User: One glutamate seems to sit at the heart of this site, on a helix of the DUF433 domain-containing protein from Flavobacterium. I have an antibody Fv modelled against it and want to know which mutations strengthen the interface.
Target sequence: MEFIEINPKIMIGKPVIKGTRITVEQIISMLAQGISIDEILEEYKGLTKPEVLACLQYAEKILEKTTTLDLDKIAS
Starting heavy and light chains: VH: EVQLVESGGGLVQPKGSLKLSCAASGFTLSDHIMNWVRQAPGKGLEWVARIQRKGWGSVTYYADSVKDRFTISRDDSQSMLYLQMNNLKTEDTAMYYCVRSLFKYWGQGTSVTVSS VL: DIQMTQSPASLSASVGETVTITCRASGNIKGMLAWFQQKQGKSPQLLVYNAFNLADGVPSRFSGSGSGTQYSLKINSLQPEDFGSYYCQHHTLSSTTFGGGTKLEIK

The two are predicted to dock like this:
């Protein structure tokens, strides 16, 4: 995943923006609170719009896999 | 340069009303979430109210302690944020701060004293 | 609603010492926690956002740590300008909650 890194030694393996300790989950939480992408970029020096949008793309892939698993769920 | 300047504080009797103002400059007010935060003398910080950016419909939220007594509002053409405070109580005595979105930018505060 | 319990309420220390202030949330806040410094008679200033990240201009002797419900602010090699009050903060779409504060005084 471009711009996103999963490393067990960084944030206990949570997905982060490469080169930072900012998790994908934290970016999603800020957007969900009504904070705009422009505000995030203004406040968090060194972040770029593609990096923030990559967090949304990562979340989209997680939702796609979760929905697919729910549809393909096998009763145990 | 982002600047937030509060005004309109003062001495008021219980059950009275007061309207606080916050003049915003250096940014487009309607593009930002805005908050009021207060601090009673010698006490900690307490969030009071929030208004969402215009793109989110300017939805408002309030702390339980002020709900139905305080109203946050905004005049985007004049870059002014307001806090209308009704039915004031002595526990509303505090310094009131105007605060932007991510709590990086704070005004200097305006003092409100509710006393008989 | 998430409640924030901050400890200690007050702390005395000497210049050059290292201190730690803690904040406990009543539920998992996923690192969505900020730390603020307030000097006497001044507005609060942001120190740390999203639990770990120093705000612009904040000295590296400050650091944030924690996860889940438990978070800490550490100040290494205290300087005279570090004395004052400290607050943790969590915010959601509909509310913001501050910890009760920690007053850091010179010994």
């Amino acid at each position: 995943m471009e711009f996103i890194e999963i490393n067990p030694k960084i944030m206990i393996g949570k997905p982060v923006i490469k080169g930072t300790r900012i998790t994908v989950e934290q970016i999603i939480s800020m957007l969900a609170q009504g904070i705009s992408i422009d505000e995030i970029l203004e406040e968090y020096k060194g972040l770029t719009k593609p990096e923030v949008l990559a967090c949304l793309q990562y979340a989209e892939k997680i939702l796609e896999k979760t929905t697919t698993l729910d549809l393909d769920k096998i009763a145990s | 340069e982002v600047q937030l300047v509060e005004s309109g504080g003062g001495l008021v009797q219980p059950k009275g009303s007061l309207k606080l103002s916050c003049a915003a400059s250096g940014f487009t007010l309607s593009d930002h979430i805005m908050n009021w935060v207060r601090q009673a003398p010698g006490k900690g910080l307490e969030w009071v109210a929030r208004i969402q950016r215009k793109g989110w419909g300017s939805v408002t939220y309030y702390a339980d302690s002020v709900k139905d007594r305080f109203t946050i509002s905004r005049d985007d053409s004049q870059s002014m944020l307001y806090l209308q405070m009704n039915n004031l109580k002595t526990e509303d005595t505090a310094m009131y701060y105007c605060v932007r979105s991510l709590f990086k930018y704070w005004g200097q505060g305006t003092s409100v004293t509710v006393s008989s | 609603d998430i409640q924030m319990t901050q400890s200690p309420a007050s702390l005395s220390a000497s210049v050059g010492e290292t201190v730690t202030i803690t904040c406990r949330a009543s539920g998992n806040i996923k690192g969505m926690l900020a730390w603020f410094q307030q000097k006497q008679g001044k507005s609060p200033q942001l120190l740390v956002y999203n639990a770990f990240n120093l705000a612009d201009g904040v000295p590296s002797r400050f650091s944030g740590s924690g996860s889940g419900t438990q978070y800490s602010l550490k100040i290494n090699s205290l300087q005279p300008e570090d004395f004052g009050s400290y607050y943790c903060q969590h915010h959601t779409l509909s509310s913001t909650t501050f910890g009760g504060g920690t007053k850091l005084e010179i010994k």
Which glutamate is it, and what holds it?

Expert: It is target Glu39, with Glu42 and Glu43 further along the same acidic helix. In the starting model, heavy-chain His32 and Ser101 hydrogen-bond to Glu39, and Arg100 forms salt bridges with Glu42 and Glu43. The light chain covers Glu25, Gln26 and Tyr44. Residues are numbered sequentially along each chain. Structures and verdicts alike are a prediction model's reading of the interface, not laboratory measurements.

User: Explain whether the mutant with heavy-chain Q52V and light-chain N53S gains or loses affinity for the target compared with the template.

Expert: It is predicted to lose affinity, so the template stays. Heavy-chain Gln52, in CDR-H2, hydrogen-bonds through its side chain to the backbone of target Gln33. Val52 has no polar side-chain group to replace that, and makes no lasting contact. Light-chain residue 53, in CDR-L2, touches the target only lightly before and after. New contacts from heavy-chain Trp56 to Ala32 and light-chain Asp56 to Lys45 don't appear to compensate.

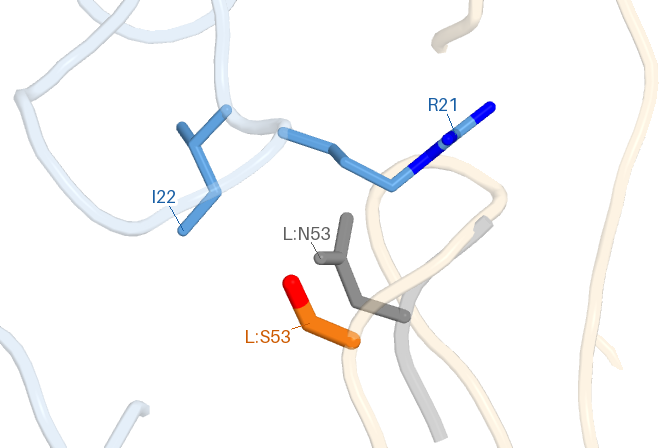
Light-chain N53S near target Arg21 and Ile22, with the old side chain gray, the new one orange and the target blue. Each close-up shows one of several predicted models, with close polar atoms joined by dashes; a bond that most other predictions lack is treated as absent in the text.

User: Does heavy-chain I33Q leave binding unchanged?

Expert: Yes, roughly unchanged by prediction, and the template is kept. Ile33, in CDR-H1, lies against target Gly34 and Ile35. Gln33 keeps Ile35, and adds a side-chain hydrogen bond to the backbone of target Gln33 and a backbone one to Glu39. The new polar contacts probably offset the lost greasy surface.

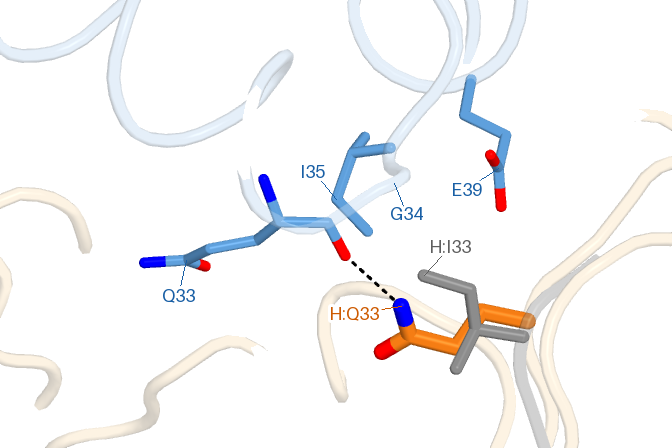
Heavy-chain I33Q beside target Gln33, Gly34, Ile35 and Glu39.

User: I'm planning to introduce R53L and K104R in the heavy chain with F52K and N53Q in the light chain. What happens to binding?

Expert: Binding is predicted to drop sharply, and the template stands. In it, heavy-chain Arg53 hydrogen-bonds to the backbone of Gly34 and touches Ser36, Lys104 lies against Glu43, and light-chain Phe52 covers Met11 and Arg21. The mutant's modelled pose is too uncertain to compare contacts. One plausible cost is Lys52, which puts a positive charge near target Arg21, but the four mutations can't be separated.

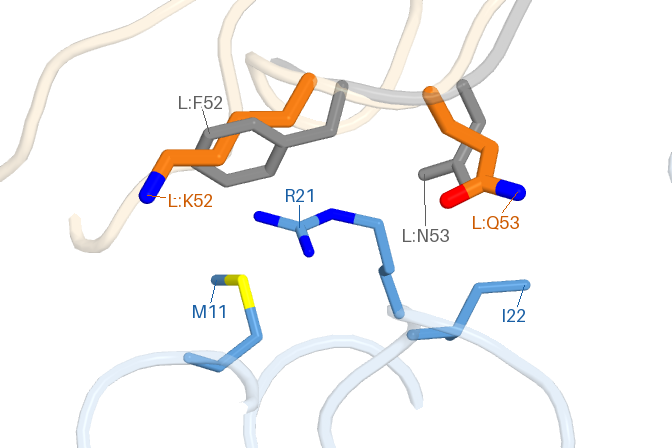
Light-chain F52K and N53Q near target Met11, Arg21 and Ile22.

User: Before I put heavy-chain H32R, R53M and Y105D with light-chain Y49D on the order sheet, tell me: does the set hurt binding to the target?

Expert: Yes, binding is expected to suffer, and the template is retained. Arg32 does form salt bridges with Glu39 and Glu42, and light-chain Asp49 keeps contact with Tyr44 and adds a hydrogen bond to it. But Met53 loses the hydrogen bond to Gly34's backbone. Asp105, in CDR-H3, sits close to Glu43, where like charges should repel. Which mutation costs most is unresolved.

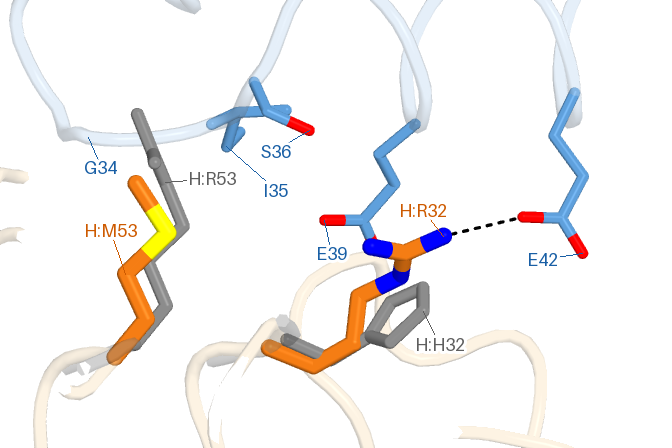
Heavy-chain H32R and R53M around target Gly34, Ile35, Ser36, Glu39 and Glu42.

User: Do heavy-chain R100K and S101Y confer improved recognition of the target?

Expert: No, recognition is predicted to worsen, so neither is carried forward. Both sit in CDR-H3. Lys100 loses Arg100's salt bridges to Glu42 and Glu43, keeping only a light touch on Glu42. Tyr101 gives up Ser101's hydrogen bond to Glu39, bonding to Gln33 and resting on Ile35 instead. The weaker hold on the acidic helix likely matters, though the pair can't be split.

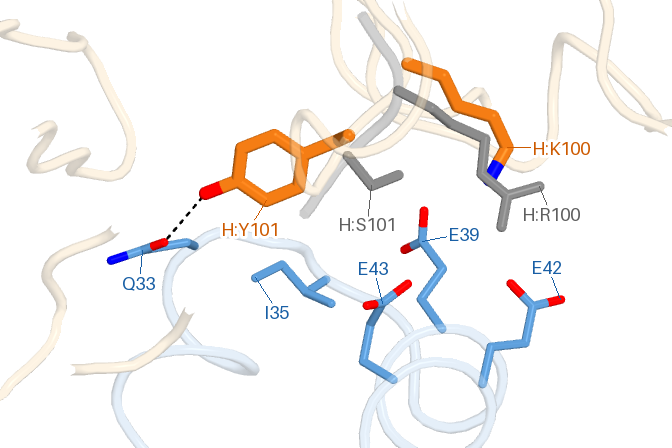
Heavy-chain S101Y and R100K facing target Gln33, Ile35, Glu39, Glu42 and Glu43.

User: Explain whether the heavy-chain R53K mutant gains or loses affinity compared with the template.

Expert: Neither; affinity is predicted to be about the same, and the template keeps Arg53. Lys53 preserves the side-chain hydrogen bond to Gly34's backbone, while its packing moves from Ser36 to Gly34. Both side chains are long and positively charged, which probably explains why they interchange here.

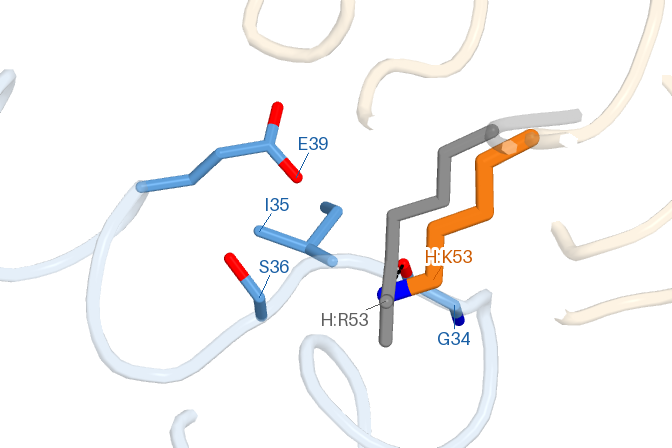
Heavy-chain R53K next to target Gly34, Ile35, Ser36 and Glu39.

User: Does heavy-chain S101K leave binding unchanged?

Expert: No, binding is predicted to go down, and Ser101 stays. A lysine near acids sounds promising, yet Lys101 rests on Ile35 and loses the hydrogen bond to Glu39, while neighboring Arg100 loses its salt bridge with Glu43. Light-chain Tyr49 gains contacts with Glu43, and Asp56 pairs with Lys45, apparently without making up the difference. The larger side chain may disturb a spot that suits a small one.

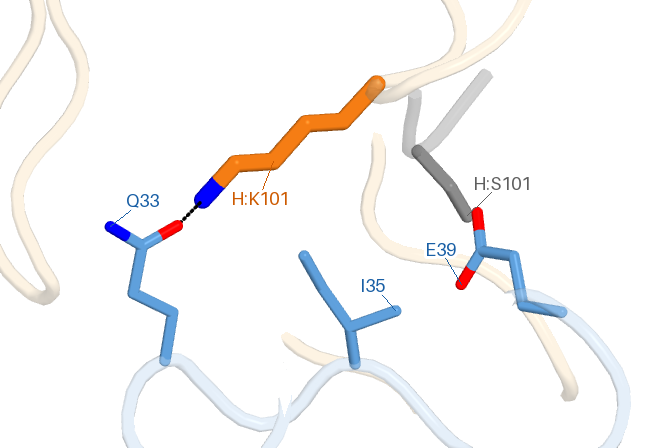
Heavy-chain S101K near target Gln33, Ile35 and Glu39.

User: I'm planning to introduce light-chain L93M. What happens to binding?

Expert: Binding is predicted to stay put, and the template is unchanged. Residue 93, in CDR-L3, lies against target Gln33 either way. Leucine and methionine are similar in size and both nonpolar, so a near tie is unsurprising.

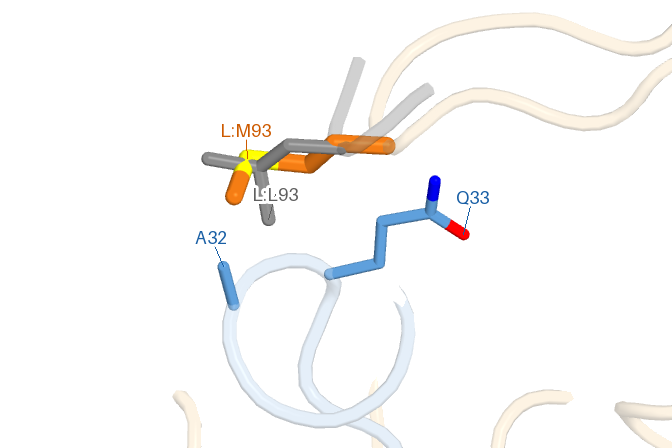
Light-chain L93M over target Ala32 and Gln33.

User: Before I put light-chain N50T on the order sheet, tell me: does it hurt binding to the target?

Expert: No, it is actually predicted to help, and Thr50 joins the template. The local contacts don't explain why: this CDR-L2 residue still touches Gln26, but loses its backbone hydrogen bond there and its bond to Tyr44. On the heavy chain, His32 now bonds to Glu42, Ile33's backbone to Glu39, and Arg53 forms a salt bridge with Glu39. Similar gains came with the neutral I33Q, so they aren't a full explanation either.

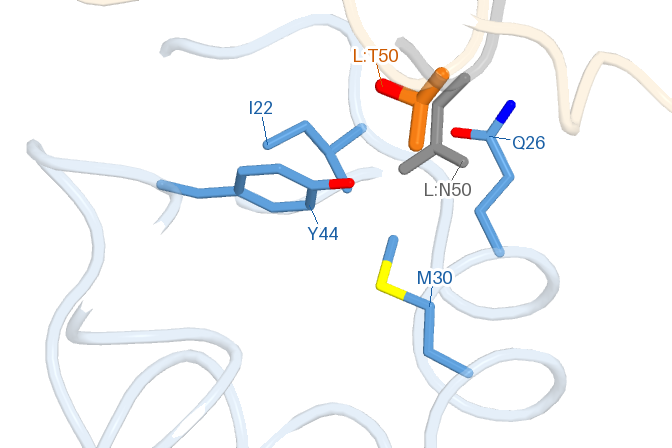
Light-chain N50T near target Ile22, Gln26, Met30 and Tyr44.

User: Do heavy-chain H32K and light-chain Y49M together confer improved recognition of the target?

Expert: Yes, recognition is predicted to improve, and both enter the template. Lys32 still lies along Glu39 and replaces histidine's hydrogen bond to Glu42 with a salt bridge; lysine's dependable positive charge probably suits this acidic helix. Met49, a framework residue beside CDR-L2, keeps Tyr44 and trades Ile22 for Glu43. Arg53's salt bridge to Glu39 disappears, while Trp56 gains contact with Ala32 and Gln33. The credit can't be divided.

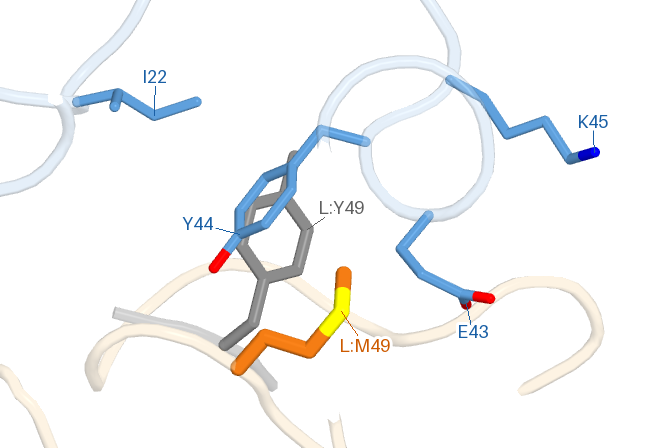
Light-chain Y49M near target Ile22, Glu43, Tyr44 and Lys45.

User: Explain whether the mutant with heavy-chain R53S and L102G gains or loses affinity compared with the template.

Expert: It is predicted to lose affinity, so both are dropped. Ser53 makes no lasting contact, giving up the bond to Gly34's backbone. Leu102, in CDR-H3, covers Ile35, Glu39 and Glu43; Gly102 only grazes Glu39. Arg100's salt bridge with Glu39 goes too. Both replacements are probably too small to reach what their predecessors held.

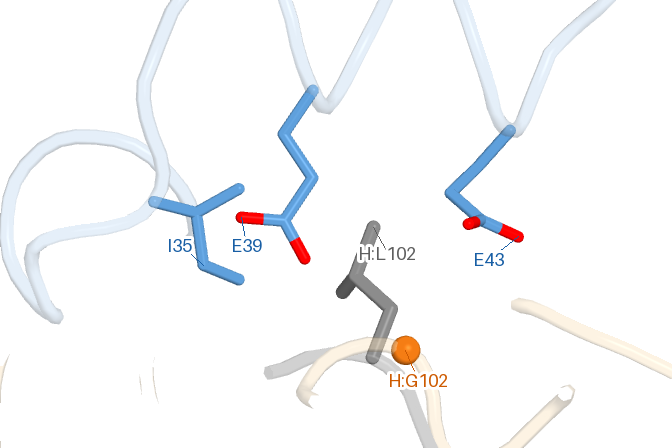
Heavy-chain L102G facing target Ile35, Glu39 and Glu43.

User: Does the light-chain set F52M, N53Y, H91R and L93R leave binding unchanged?

Expert: No, binding is predicted to go up, and all four join the template. Tyr53 stands out: it keeps Ile22 and Tyr44 and adds a side-chain hydrogen bond to the backbone of Gly46, using both its ring and its polar group. Met52 still covers Met11 and Arg21, Arg91 keeps both hydrogen bonds to Gln33, and Arg93 still lies against Gln33. Tyr53 is a reasonable suspect for the gain, but isn't isolated.

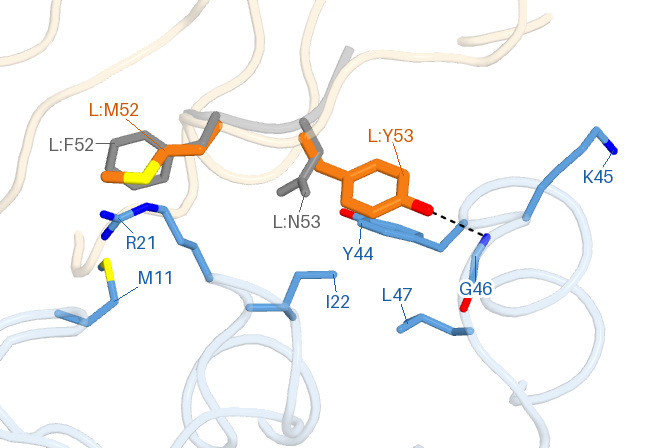
Light-chain N53Y and F52M among target Met11, Arg21, Ile22, Tyr44, Lys45, Gly46 and Leu47.

User: I'm planning to introduce heavy-chain K32S with light-chain K30P, G31S and M52K. What happens to binding?

Expert: Binding is predicted to fall steeply, and the template holds. Ser32 loses the salt bridge to Glu42. In CDR-L1, Pro30 still touches Glu25 but loses Lys30's salt bridge with it and the backbone hydrogen bond to Gln26. Ser31 gains contacts with Gln26, and Lys52 still reaches Met11 and Arg21. Losing two charge pairings is the likeliest cause, though the mutations came together.

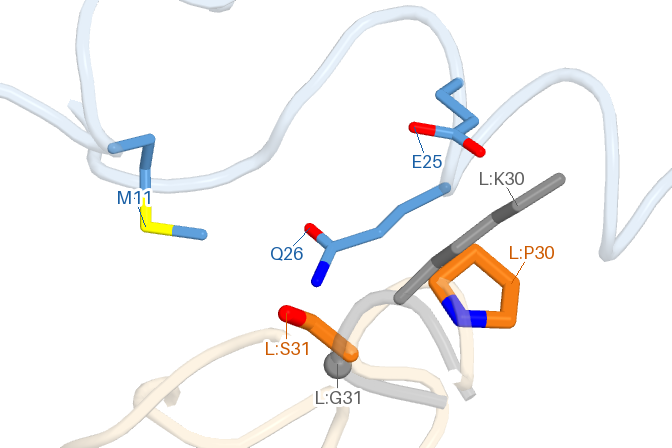
Light-chain K30P and G31S near target Met11, Glu25 and Gln26.

User: Before I put light-chain R93L on the order sheet, tell me: does it hurt binding to the target?

Expert: No, it's predicted to be essentially neutral, and the template keeps Arg93. Leu93 rests on Gln33 just as arginine does, and Gly31 gains a backbone hydrogen bond to Gln26. So Arg93 is probably not what made the earlier four-mutation set better.

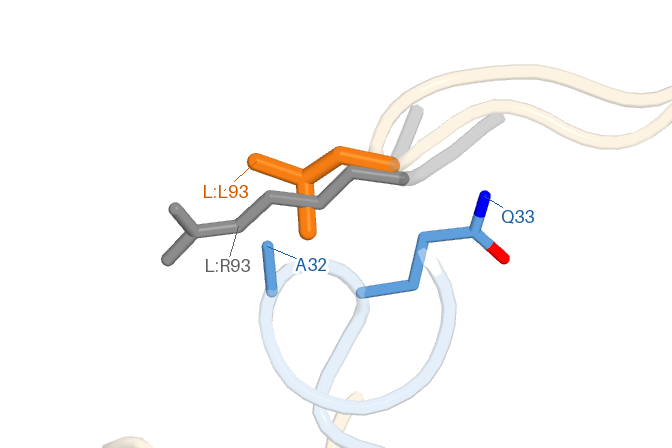
Light-chain R93L over target Ala32 and Gln33.

User: Do heavy-chain L102I and K104V with light-chain T50F and Y53F confer improved recognition of the target?

Expert: No, recognition is predicted to worsen, and none is kept. Phe50 spreads over Ile22, Gln26, Ile27, Met30 and Tyr44, but loses Thr50's hydrogen bond to Tyr44. Phe53 loses the bond to Gly46's backbone and its contact with Tyr44. Ile102 swaps Glu39 for Tyr44, and Val104 still touches Glu43. More greasy contact evidently doesn't suffice; the missing hydroxyls may be part of the cost.

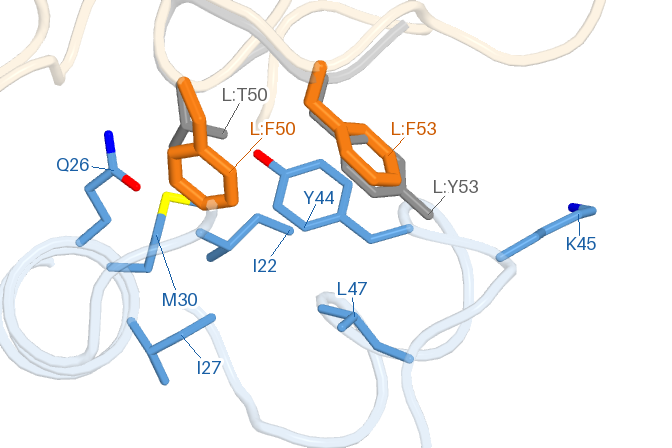
Light-chain T50F and Y53F among target Ile22, Gln26, Ile27, Met30, Tyr44, Lys45 and Leu47.

User: Explain whether the mutant with heavy-chain Q52G and K104I and light-chain T50A and Y53F gains or loses affinity compared with the template.

Expert: It is predicted to lose a great deal, so the template stays. Gly52 has no side chain to bond to Gln33's backbone. Ala50 loses the hydrogen bond to Tyr44, though its backbone bonds to Gln26. Phe53 keeps Ile22 and Tyr44 but not Gly46, and Ile104 still touches Glu43. Three side-chain hydrogen bonds vanish together, a likely but unseparated cause.

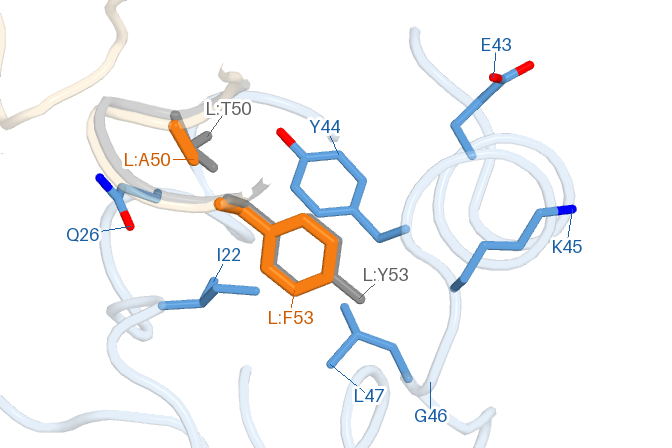
Light-chain Y53F and T50A near target Ile22, Gln26, Glu43, Tyr44, Lys45, Gly46 and Leu47.

User: Which design is the overall best, and what does this target want from a binder?

Expert: The best is the template as it now stands, with heavy-chain H32K and light-chain Y49M, N50T, F52M, N53Y, H91R and L93R. It is predicted to be far better than the start, with a confidently modelled interface.
Final heavy and light chains: VH: EVQLVESGGGLVQPKGSLKLSCAASGFTLSDKIMNWVRQAPGKGLEWVARIQRKGWGSVTYYADSVKDRFTISRDDSQSMLYLQMNNLKTEDTAMYYCVRSLFKYWGQGTSVTVSS VL: DIQMTQSPASLSASVGETVTITCRASGNIKGMLAWFQQKQGKSPQLLVMTAMYLADGVPSRFSGSGSGTQYSLKINSLQPEDFGSYYCQHRTRSSTTFGGGTKLEIK

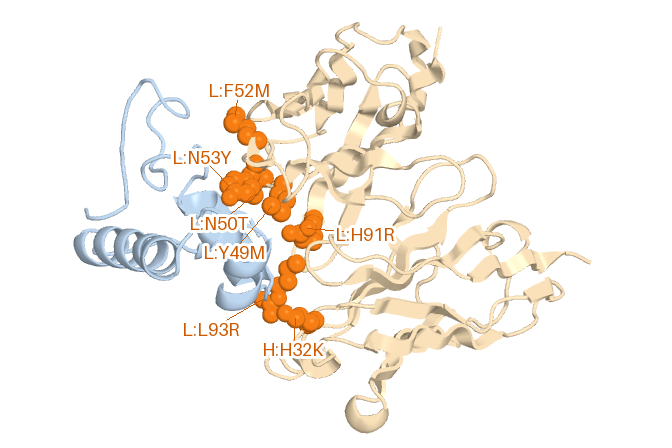
The whole final complex, with the target pale blue, the binder pale orange and the side chains that differ from the start shown as orange spheres.

The predictions favor positive charge facing the acidic helix: heavy-chain Lys32 and Arg100 toward Glu39, Glu42 and Glu43, and light-chain Lys30 toward Glu25. Placement matters, because lysine at heavy-chain 101 is predicted to hurt on its own; the small, polar Ser101 is the better choice. Avoid adding acids beside Glu43.

At heavy-chain 53, keep a long basic residue: arginine and lysine score alike, while leucine, methionine and serine appear only in losing sets. Gln52 is worth keeping for its bond to Gln33's backbone, and Leu102 for its cover over Ile35, though their replacements were never tested alone.

On the light chain, Thr50 is the one gain seen in isolation. Tyr53 looks valuable for pairing an aromatic ring with a hydrogen bond to Gly46, and phenylalanine there appears only in losing sets. Position 52 seems to want a nonpolar side chain over Met11 and Arg21; lysine appears there only in sets that fall sharply. Position 93 is tolerant, with leucine, methionine and arginine all resting on Gln33. Overall, the predictions favor matched charges and well-placed hydrogen bonds over extra greasy surface.